Minibinder variants against a MaoC-like domain-containing protein

The target is a MaoC-like domain-containing protein from Actinomycetota. Its binding site combines an exposed β-strand edge with a largely hydrophobic helical surface and the surrounding loops.

Target sequence: MEELCNLKYEEVQVGQEVPTFSHKFDRMDAIIYAGAGGDFNPIHVNPYFAKEVAMLPDVIAHGLFNMALLGKTVMDWIGDPGYLRKLSCQFRAPVIPEETVLFKGRIRDKLENNLVVLEVWAEKQDGTVVLKDGEATVYLP

Starting binder, 85 residues: GARPPIENASPAAMRAYVDNALAQGIPEEVEVEWLDEEGTFRVVIRDLETGEVAVRMRRRAPHGKRRALPYALRMLGMPVPVEEQ

Here is the predicted structure of the unmutated complex.
């Protein structure tokens, strides 16, 4: 049973870890996201093009899909009525099908007006950095 | 002096920039920030090799006044916003 979170400003502290979210990238993820986002660049959906023209190991996840999952990781944790105000990160290694990405974070700072700053990041299960030096600012009631 | 940043980038132009940089292994920083209660947000993309801003975009969430931002990132990749009647 999944718990619904309603995280409160007074209930969290600096250094507290965000629950890790694990996602195995599937070719279907990229196809669905391409349709939803309107980004059909063949590097995401056409293995032949990705390998033979773009010289990639395979199709790659949309960078913004990875960033969306980072945001989801934070929002699933904080629940409702808290919300995300800011998210940033550096896009590093691409993700290919069947690779598992771990989305992580921890509270870095608590600010005035119920704002909390998180450091957030994402890495493959082998430690390869996918999203580096990320920051999220959230409001917690 | 390099090229000036793309101001008022379309979502398509922003996505094309991100795809190209990722495919080529060019490090970049993407920042999304909610600017107001009406759902306006800003995207800034920086080229980390030069330290310069490459892309700026300002958009409104599809439903305008939504306050929950977990879907704003998906909206950056969403097709044309749906009009409300």

The binder's first strand pairs with the target strand from Arg85 to Phe91, while its two helices meet the neighbouring surface. All structures and binding changes described here are computational predictions, not experimental observations. Each variant is compared with its parent, the best design up to that point.

1. With M14V+V32I+G77N, the binder is predicted to outperform the starting design. In the first strand, Ile32 keeps the backbone hydrogen bond to target Leu87, and its longer side chain reaches target Met67. Asn77, ending the second helix, hydrogen-bonds to the backbone of target Gly37, Leu64 and Phe65, while Val14 in the first helix draws back from target Leu64. The added packing or hydrogen bonds could explain the gain, but no mutation is isolated. This variant becomes the parent.

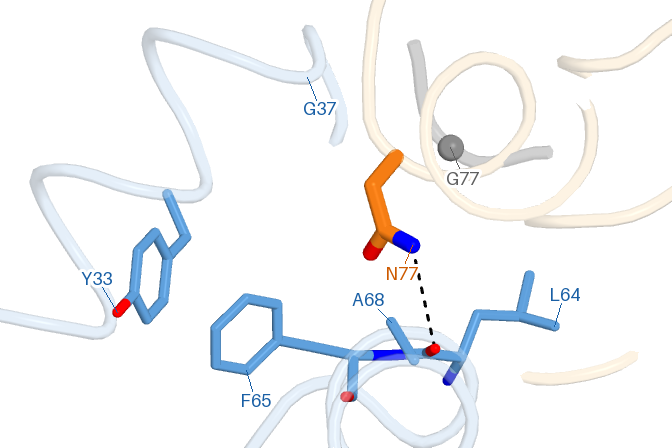
G77N, with the old side chain in gray, the new one in orange, and target Tyr33, Gly37, Leu64, Phe65 and Ala68 in blue. Each close-up shows one of several predicted models, with close polar atoms joined by dashes; the text goes by what most predictions agree on, which may be fewer bonds.

2. Variant V30W+L48Q+N77I is modelled as a severely compromised binder. Trp30 extends from the strand to target Leu64, while binder Val18 loses target Leu64 and Phe91, suggesting that the large ring crowds the first helix. Ile77 gives up the asparagine's hydrogen bonds, and Gln48, in a loop, gains one to target Arg92. Any of the three mutations may contribute to the loss.

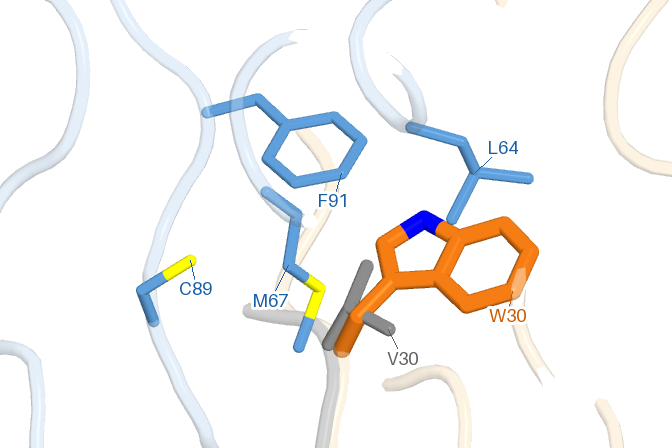
V30W with target Leu64, Met67, Cys89 and Phe91.

3. Introducing P27N+R66S+N77G lowers the predicted affinity. Loop residue Asn27 lies against target Arg92 as proline does, but Ser66 in the second helix loses the arginine's contact with target Tyr83. Gly77 trades the asparagine's contacts for a backbone hydrogen bond to target Tyr33, and binder Leu73 leaves target Met67 and Leu87. A less well seated second helix is a possible cause.

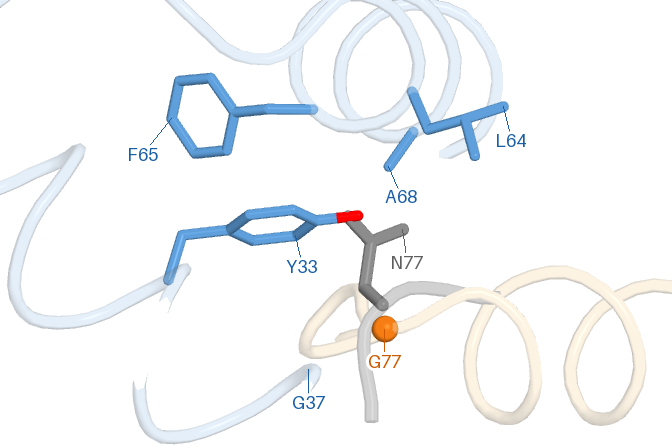
N77G with target Tyr33, Gly37, Leu64, Phe65 and Ala68.

4. Predicted binding with P27N+L48K+R66S worsens sharply. Ser66 again loses target Tyr83, although Asn27 adds a hydrogen bond to target Arg92. Lys48 keeps the leucine's contact with target Gln90, but its positive charge may be unwelcome beside a target strand already rich in basic residues. Binder Leu22 also loses target Pro94.

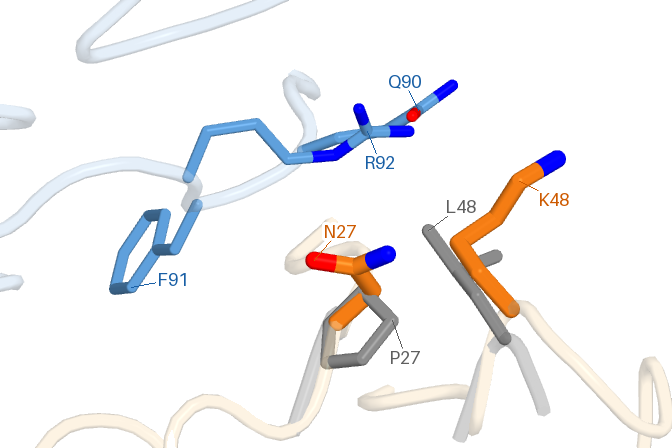
P27N+L48K with target Gln90, Phe91 and Arg92.

5. With L22W+L76R+P79Y, the binder is expected to underperform the parent. Trp22 in the first helix retains target Ile60 and Pro94. Arg76 in the second exchanges hydrophobic contact with target Leu64 for hydrogen bonds to the backbone of target Gly35 and Ala36, and Tyr79 in the tail loses target Gly37. The binder shifts on the target, perhaps to accommodate the larger side chains.

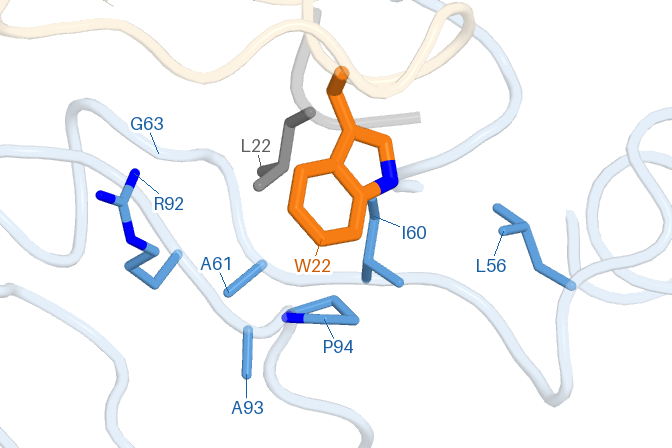
L22W with target Leu56, Ile60, Ala61, Gly63, Arg92, Ala93 and Pro94.

6. Variant V18K is modelled as a much weaker binder. Val18 projects from the first helix onto target Leu64 and Phe91, whereas lysine keeps only the former. Binder Arg15, Asp19 and Leu22 along the same helix also lose contacts. The likely cost is placing a charged side chain in a hydrophobic patch, where it is partly deprived of water.

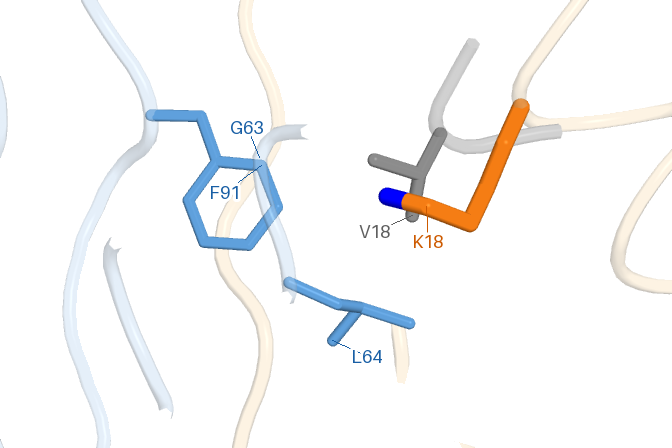
V18K with target Gly63, Leu64 and Phe91.

7. Introducing M78I lowers the computed affinity. This tail residue moves from target Ala36 to target Tyr33, Leu64 and Ala68. Meanwhile, binder Pro70 loses target Met75, and binder Leu73 loses target Met67. The branched side chain appears to gain its local contacts at the expense of second-helix packing.

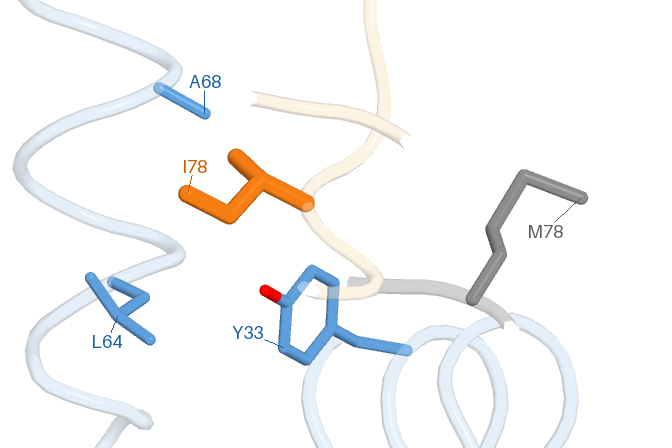
M78I with target Tyr33, Leu64 and Ala68, the old binder overlaid on the new pose.

8. Predicted binding with E28V improves. At the start of the strand, both residues lie against target Phe91 and pair with its backbone. Valine probably fits better because it favors β-structure and offers the aromatic ring an uncharged surface. The first helix also adjusts: binder Leu22 exchanges target Ile60 for Phe91, and binder Asp19 leaves target Asn41 and Ile43 and hydrogen-bonds to the backbone of target Gly63. E28V is carried forward.

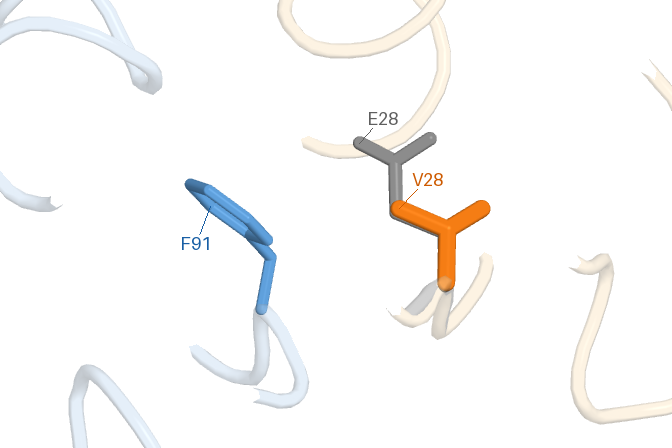
E28V with target Phe91.

9. With A23E+E33R, the binder is predicted to perform like the parent. Glu23 in the first helix reaches target Ile43 and Ala54, where alanine makes only marginal contact. Arg33 in the strand stays against target Lys86 but brings a like charge close to it. These effects may be small, or they may cancel.

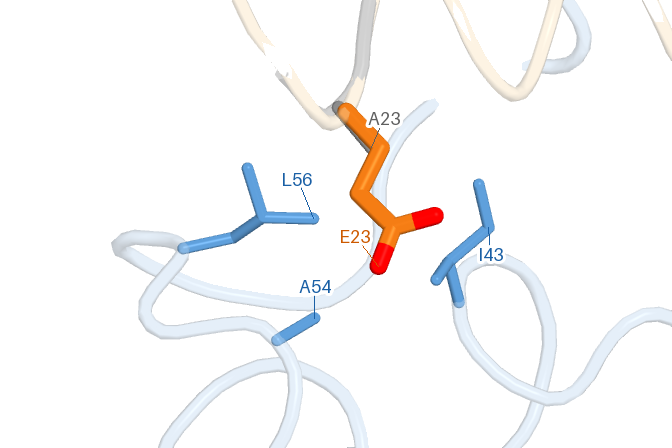
A23E with target Ile43, Ala54 and Leu56.

10. Variant V28I+N77G is modelled as equivalent to the parent. Ile28 preserves the valine's contacts with target Phe91. In this parent, Asn77 hydrogen-bonds to target Tyr33 and the backbone of target Leu64 and Phe65, whereas glycine only grazes that surface. Those bonds therefore seem to bring little net benefit.

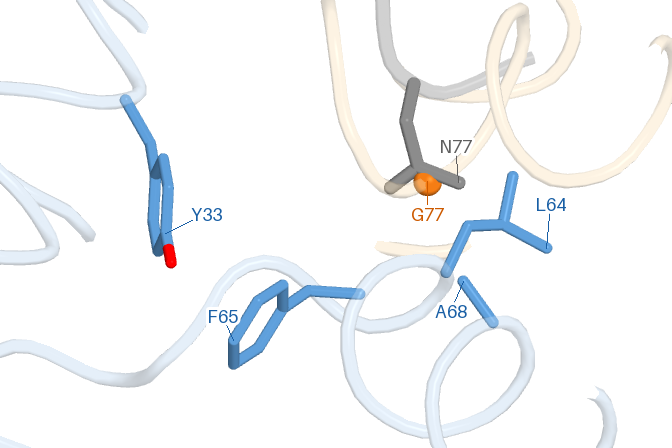
N77G with target Tyr33, Leu64, Phe65 and Ala68.

11. Introducing R66S+P70A+N77G lowers the expected affinity. All three mutations lie in the second helix. Ser66 retains little contact with target Tyr83, Ala70 still meets target Met75, and Gly77 loses the asparagine's hydrogen bonds. Because N77G is tolerated in variant 10, R66S or P70A is the likelier cause.

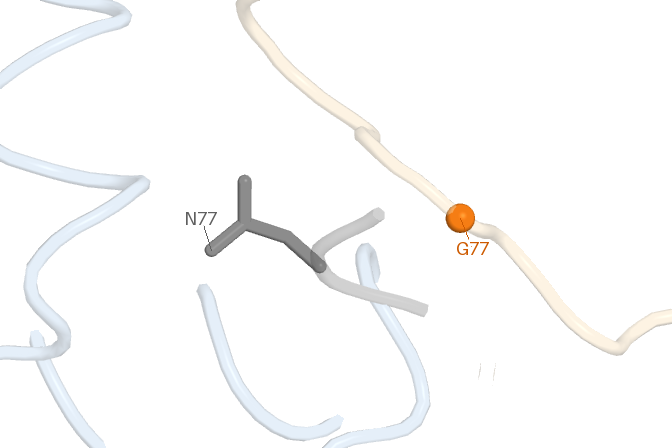
N77G, with the old binder overlaid on the new pose and no target residue near enough to draw.

12. Computed binding with E31D holds. In the middle of the strand, aspartate keeps the salt bridge to target Lys86 and the contact with target Ser88, losing only the glutamate's packing against the lysine. Either length of acidic side chain appears sufficient.

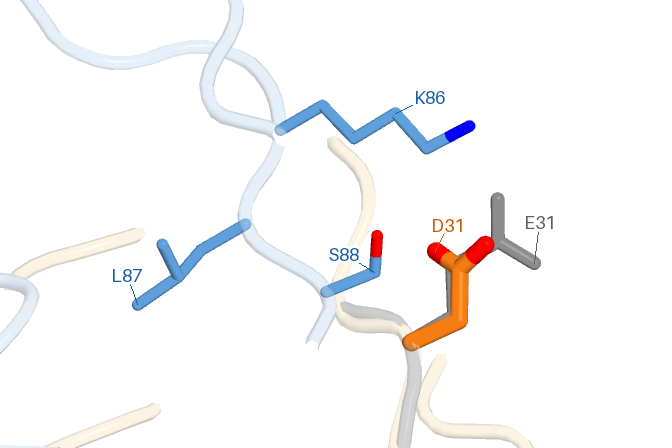
E31D with target Lys86, Leu87 and Ser88.

13. With P79S, the binder is expected to match the parent. Serine rests against target Gly37 as proline does, suggesting that this tail contact does not depend on a rigid ring.

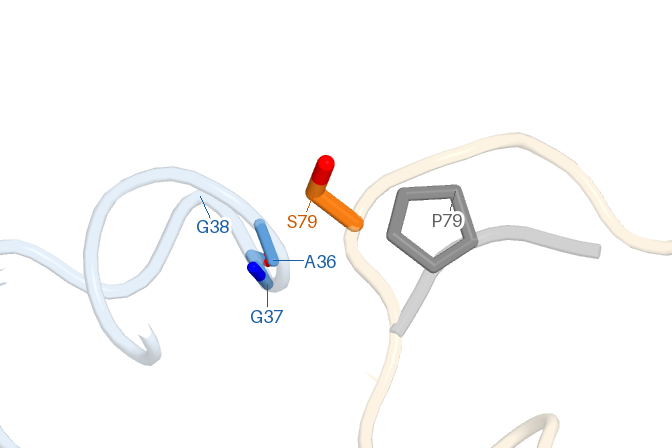
P79S with target Ala36, Gly37 and Gly38.

14. Variant W34A+N77G is modelled as an improved binder. At the end of the strand, Ala34 loses the tryptophan's packing against target Arg85 but keeps the backbone hydrogen bond. Gly77 gives up the asparagine's bonds, while binder Leu76 gains a backbone hydrogen bond to target Tyr33 and binder Met78 reaches target Phe65. Removing bulk may let the binder settle differently, although neither mutation is tested alone. Both are carried forward.

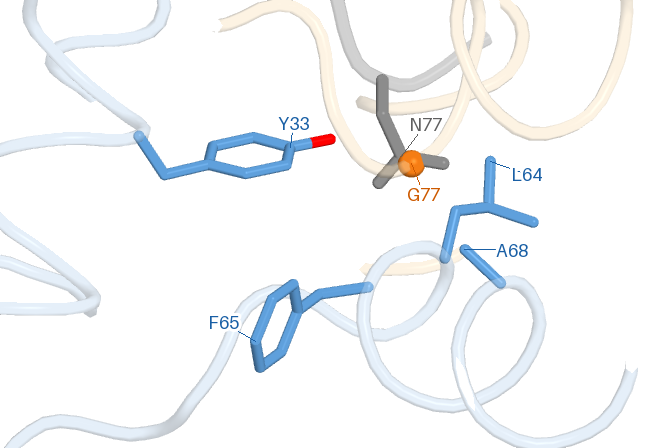
N77G with target Tyr33, Leu64, Phe65 and Ala68.

15. Introducing V28I maintains the predicted affinity. Isoleucine keeps both the backbone pairing and the packing with target Phe91. As in variant 10, either β-branched hydrophobic residue appears to suit the position.

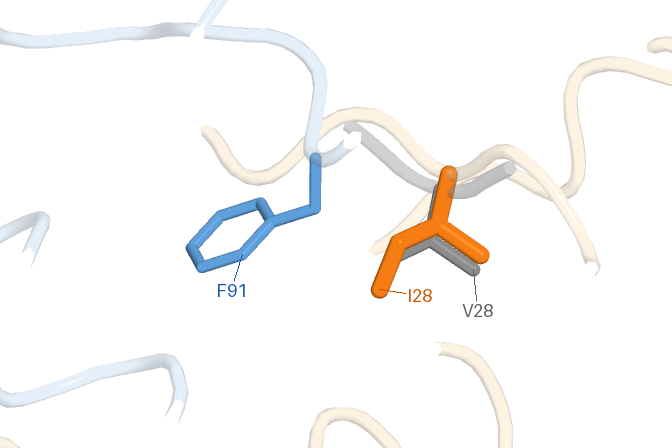
V28I with target Phe91.

16. Predicted binding with N20T is essentially unchanged. Asn20 in the first helix only brushes target Asn41, and threonine makes no lasting contact, so there is probably little to lose.

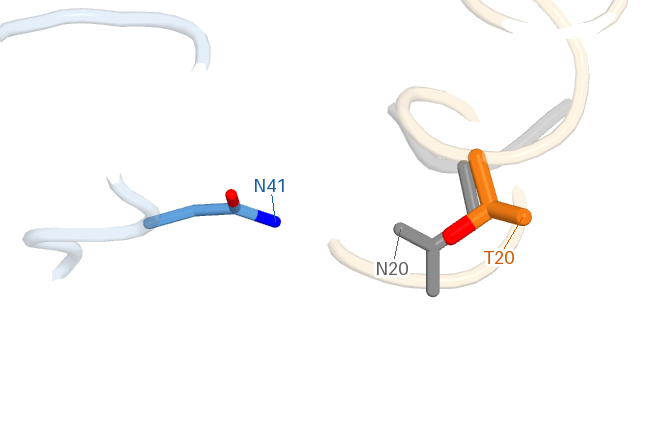
N20T with target Asn41.

17. With K65R, the binder is computed to perform on a par with the parent. Arg65 in the second helix adds packing against target Arg85 but, like lysine, places a positive charge beside it. Binder Met78 and Pro79 lose some tail contacts without evident net cost.

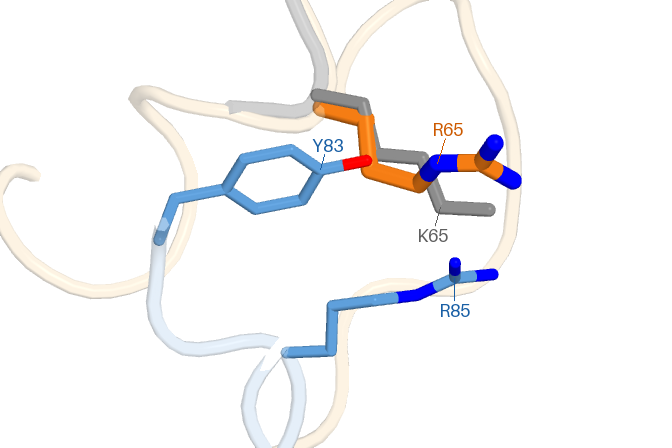
K65R with target Tyr83 and Arg85.

18. Variant N20D+A34V+E49D is modelled as an equivalent binder. Val34 keeps the backbone bond to target Arg85 and restores side-chain packing there, Asp20 remains peripheral, and loop residue 49 stays off the interface. Binder Lys65 turns from target Arg85 to hydrogen-bond with target Tyr83. The contacts do not explain why these apparent gains bring no improvement.

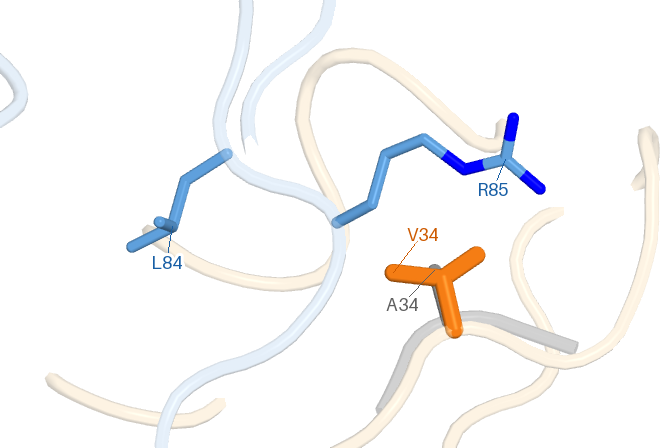
A34V with target Leu84 and Arg85.

19. Introducing E33D preserves the expected affinity. The shorter acid still lies against target Lys86. Binder Ala34 gains packing with target Arg85, while binder Met78 loses target Ala68 and Leu69. Together with variant 9, this suggests that binder position 33 is tolerant of both length and charge.

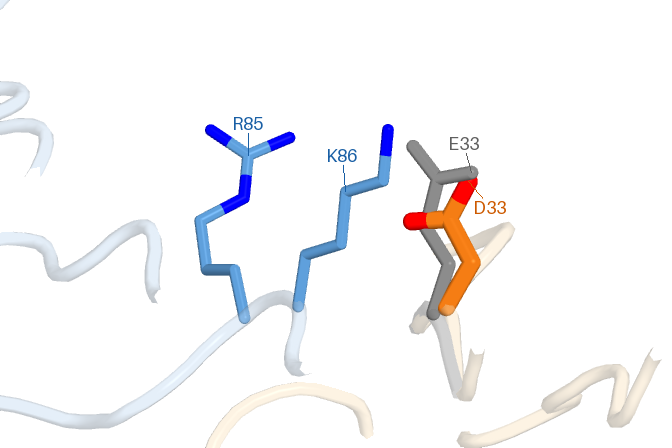
E33D with target Arg85 and Lys86.

The best design overall is variant 14, which is predicted to bind far better than the start and has a confidently modelled interface. It carries M14V+E28V+V32I+W34A, with position 77 back at its original glycine.

Final binder sequence: GARPPIENASPAAVRAYVDNALAQGIPVEVEIEALDEEGTFRVVIRDLETGEVAVRMRRRAPHGKRRALPYALRMLGMPVPVEEQ

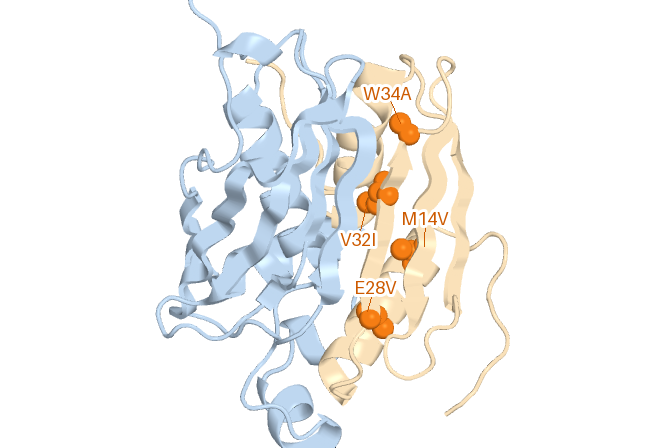
The whole final complex, with the target in pale blue, the binder in pale orange, and side chains that differ from the start as orange spheres.

The predictions favor a binder whose strand pairs through positions 28, 30, 32 and 34 with the backbone of target Phe91, Cys89, Leu87 and Arg85. Moderate hydrophobic side chains suit this face: valine or isoleucine at 28, valine at 30 and isoleucine at 32, with alanine or valine sufficient at 34. Either acid at binder position 31 can pair with target Lys86. From the helices, binder Val18, Leu22, Pro70 and Leu73 cover the hydrophobic surface around target Leu64, Met67, Met75 and Phe91, and binder Arg66 rests against target Tyr83. Glycine suffices at binder position 77, and positions 20, 33 and 65 tolerate the replacements tried.

The clearest things to avoid are the charged residues tested beside target Phe91: lysine at binder position 18 and glutamate at 28. The predictions also disfavor isoleucine at 78. Tryptophan at 22 or 30, asparagine at 27, polar replacements for Leu48, serine at 66 and arginine at 76 occur only in poorer variants, but always alongside other mutations, so their individual costs remain uncertain.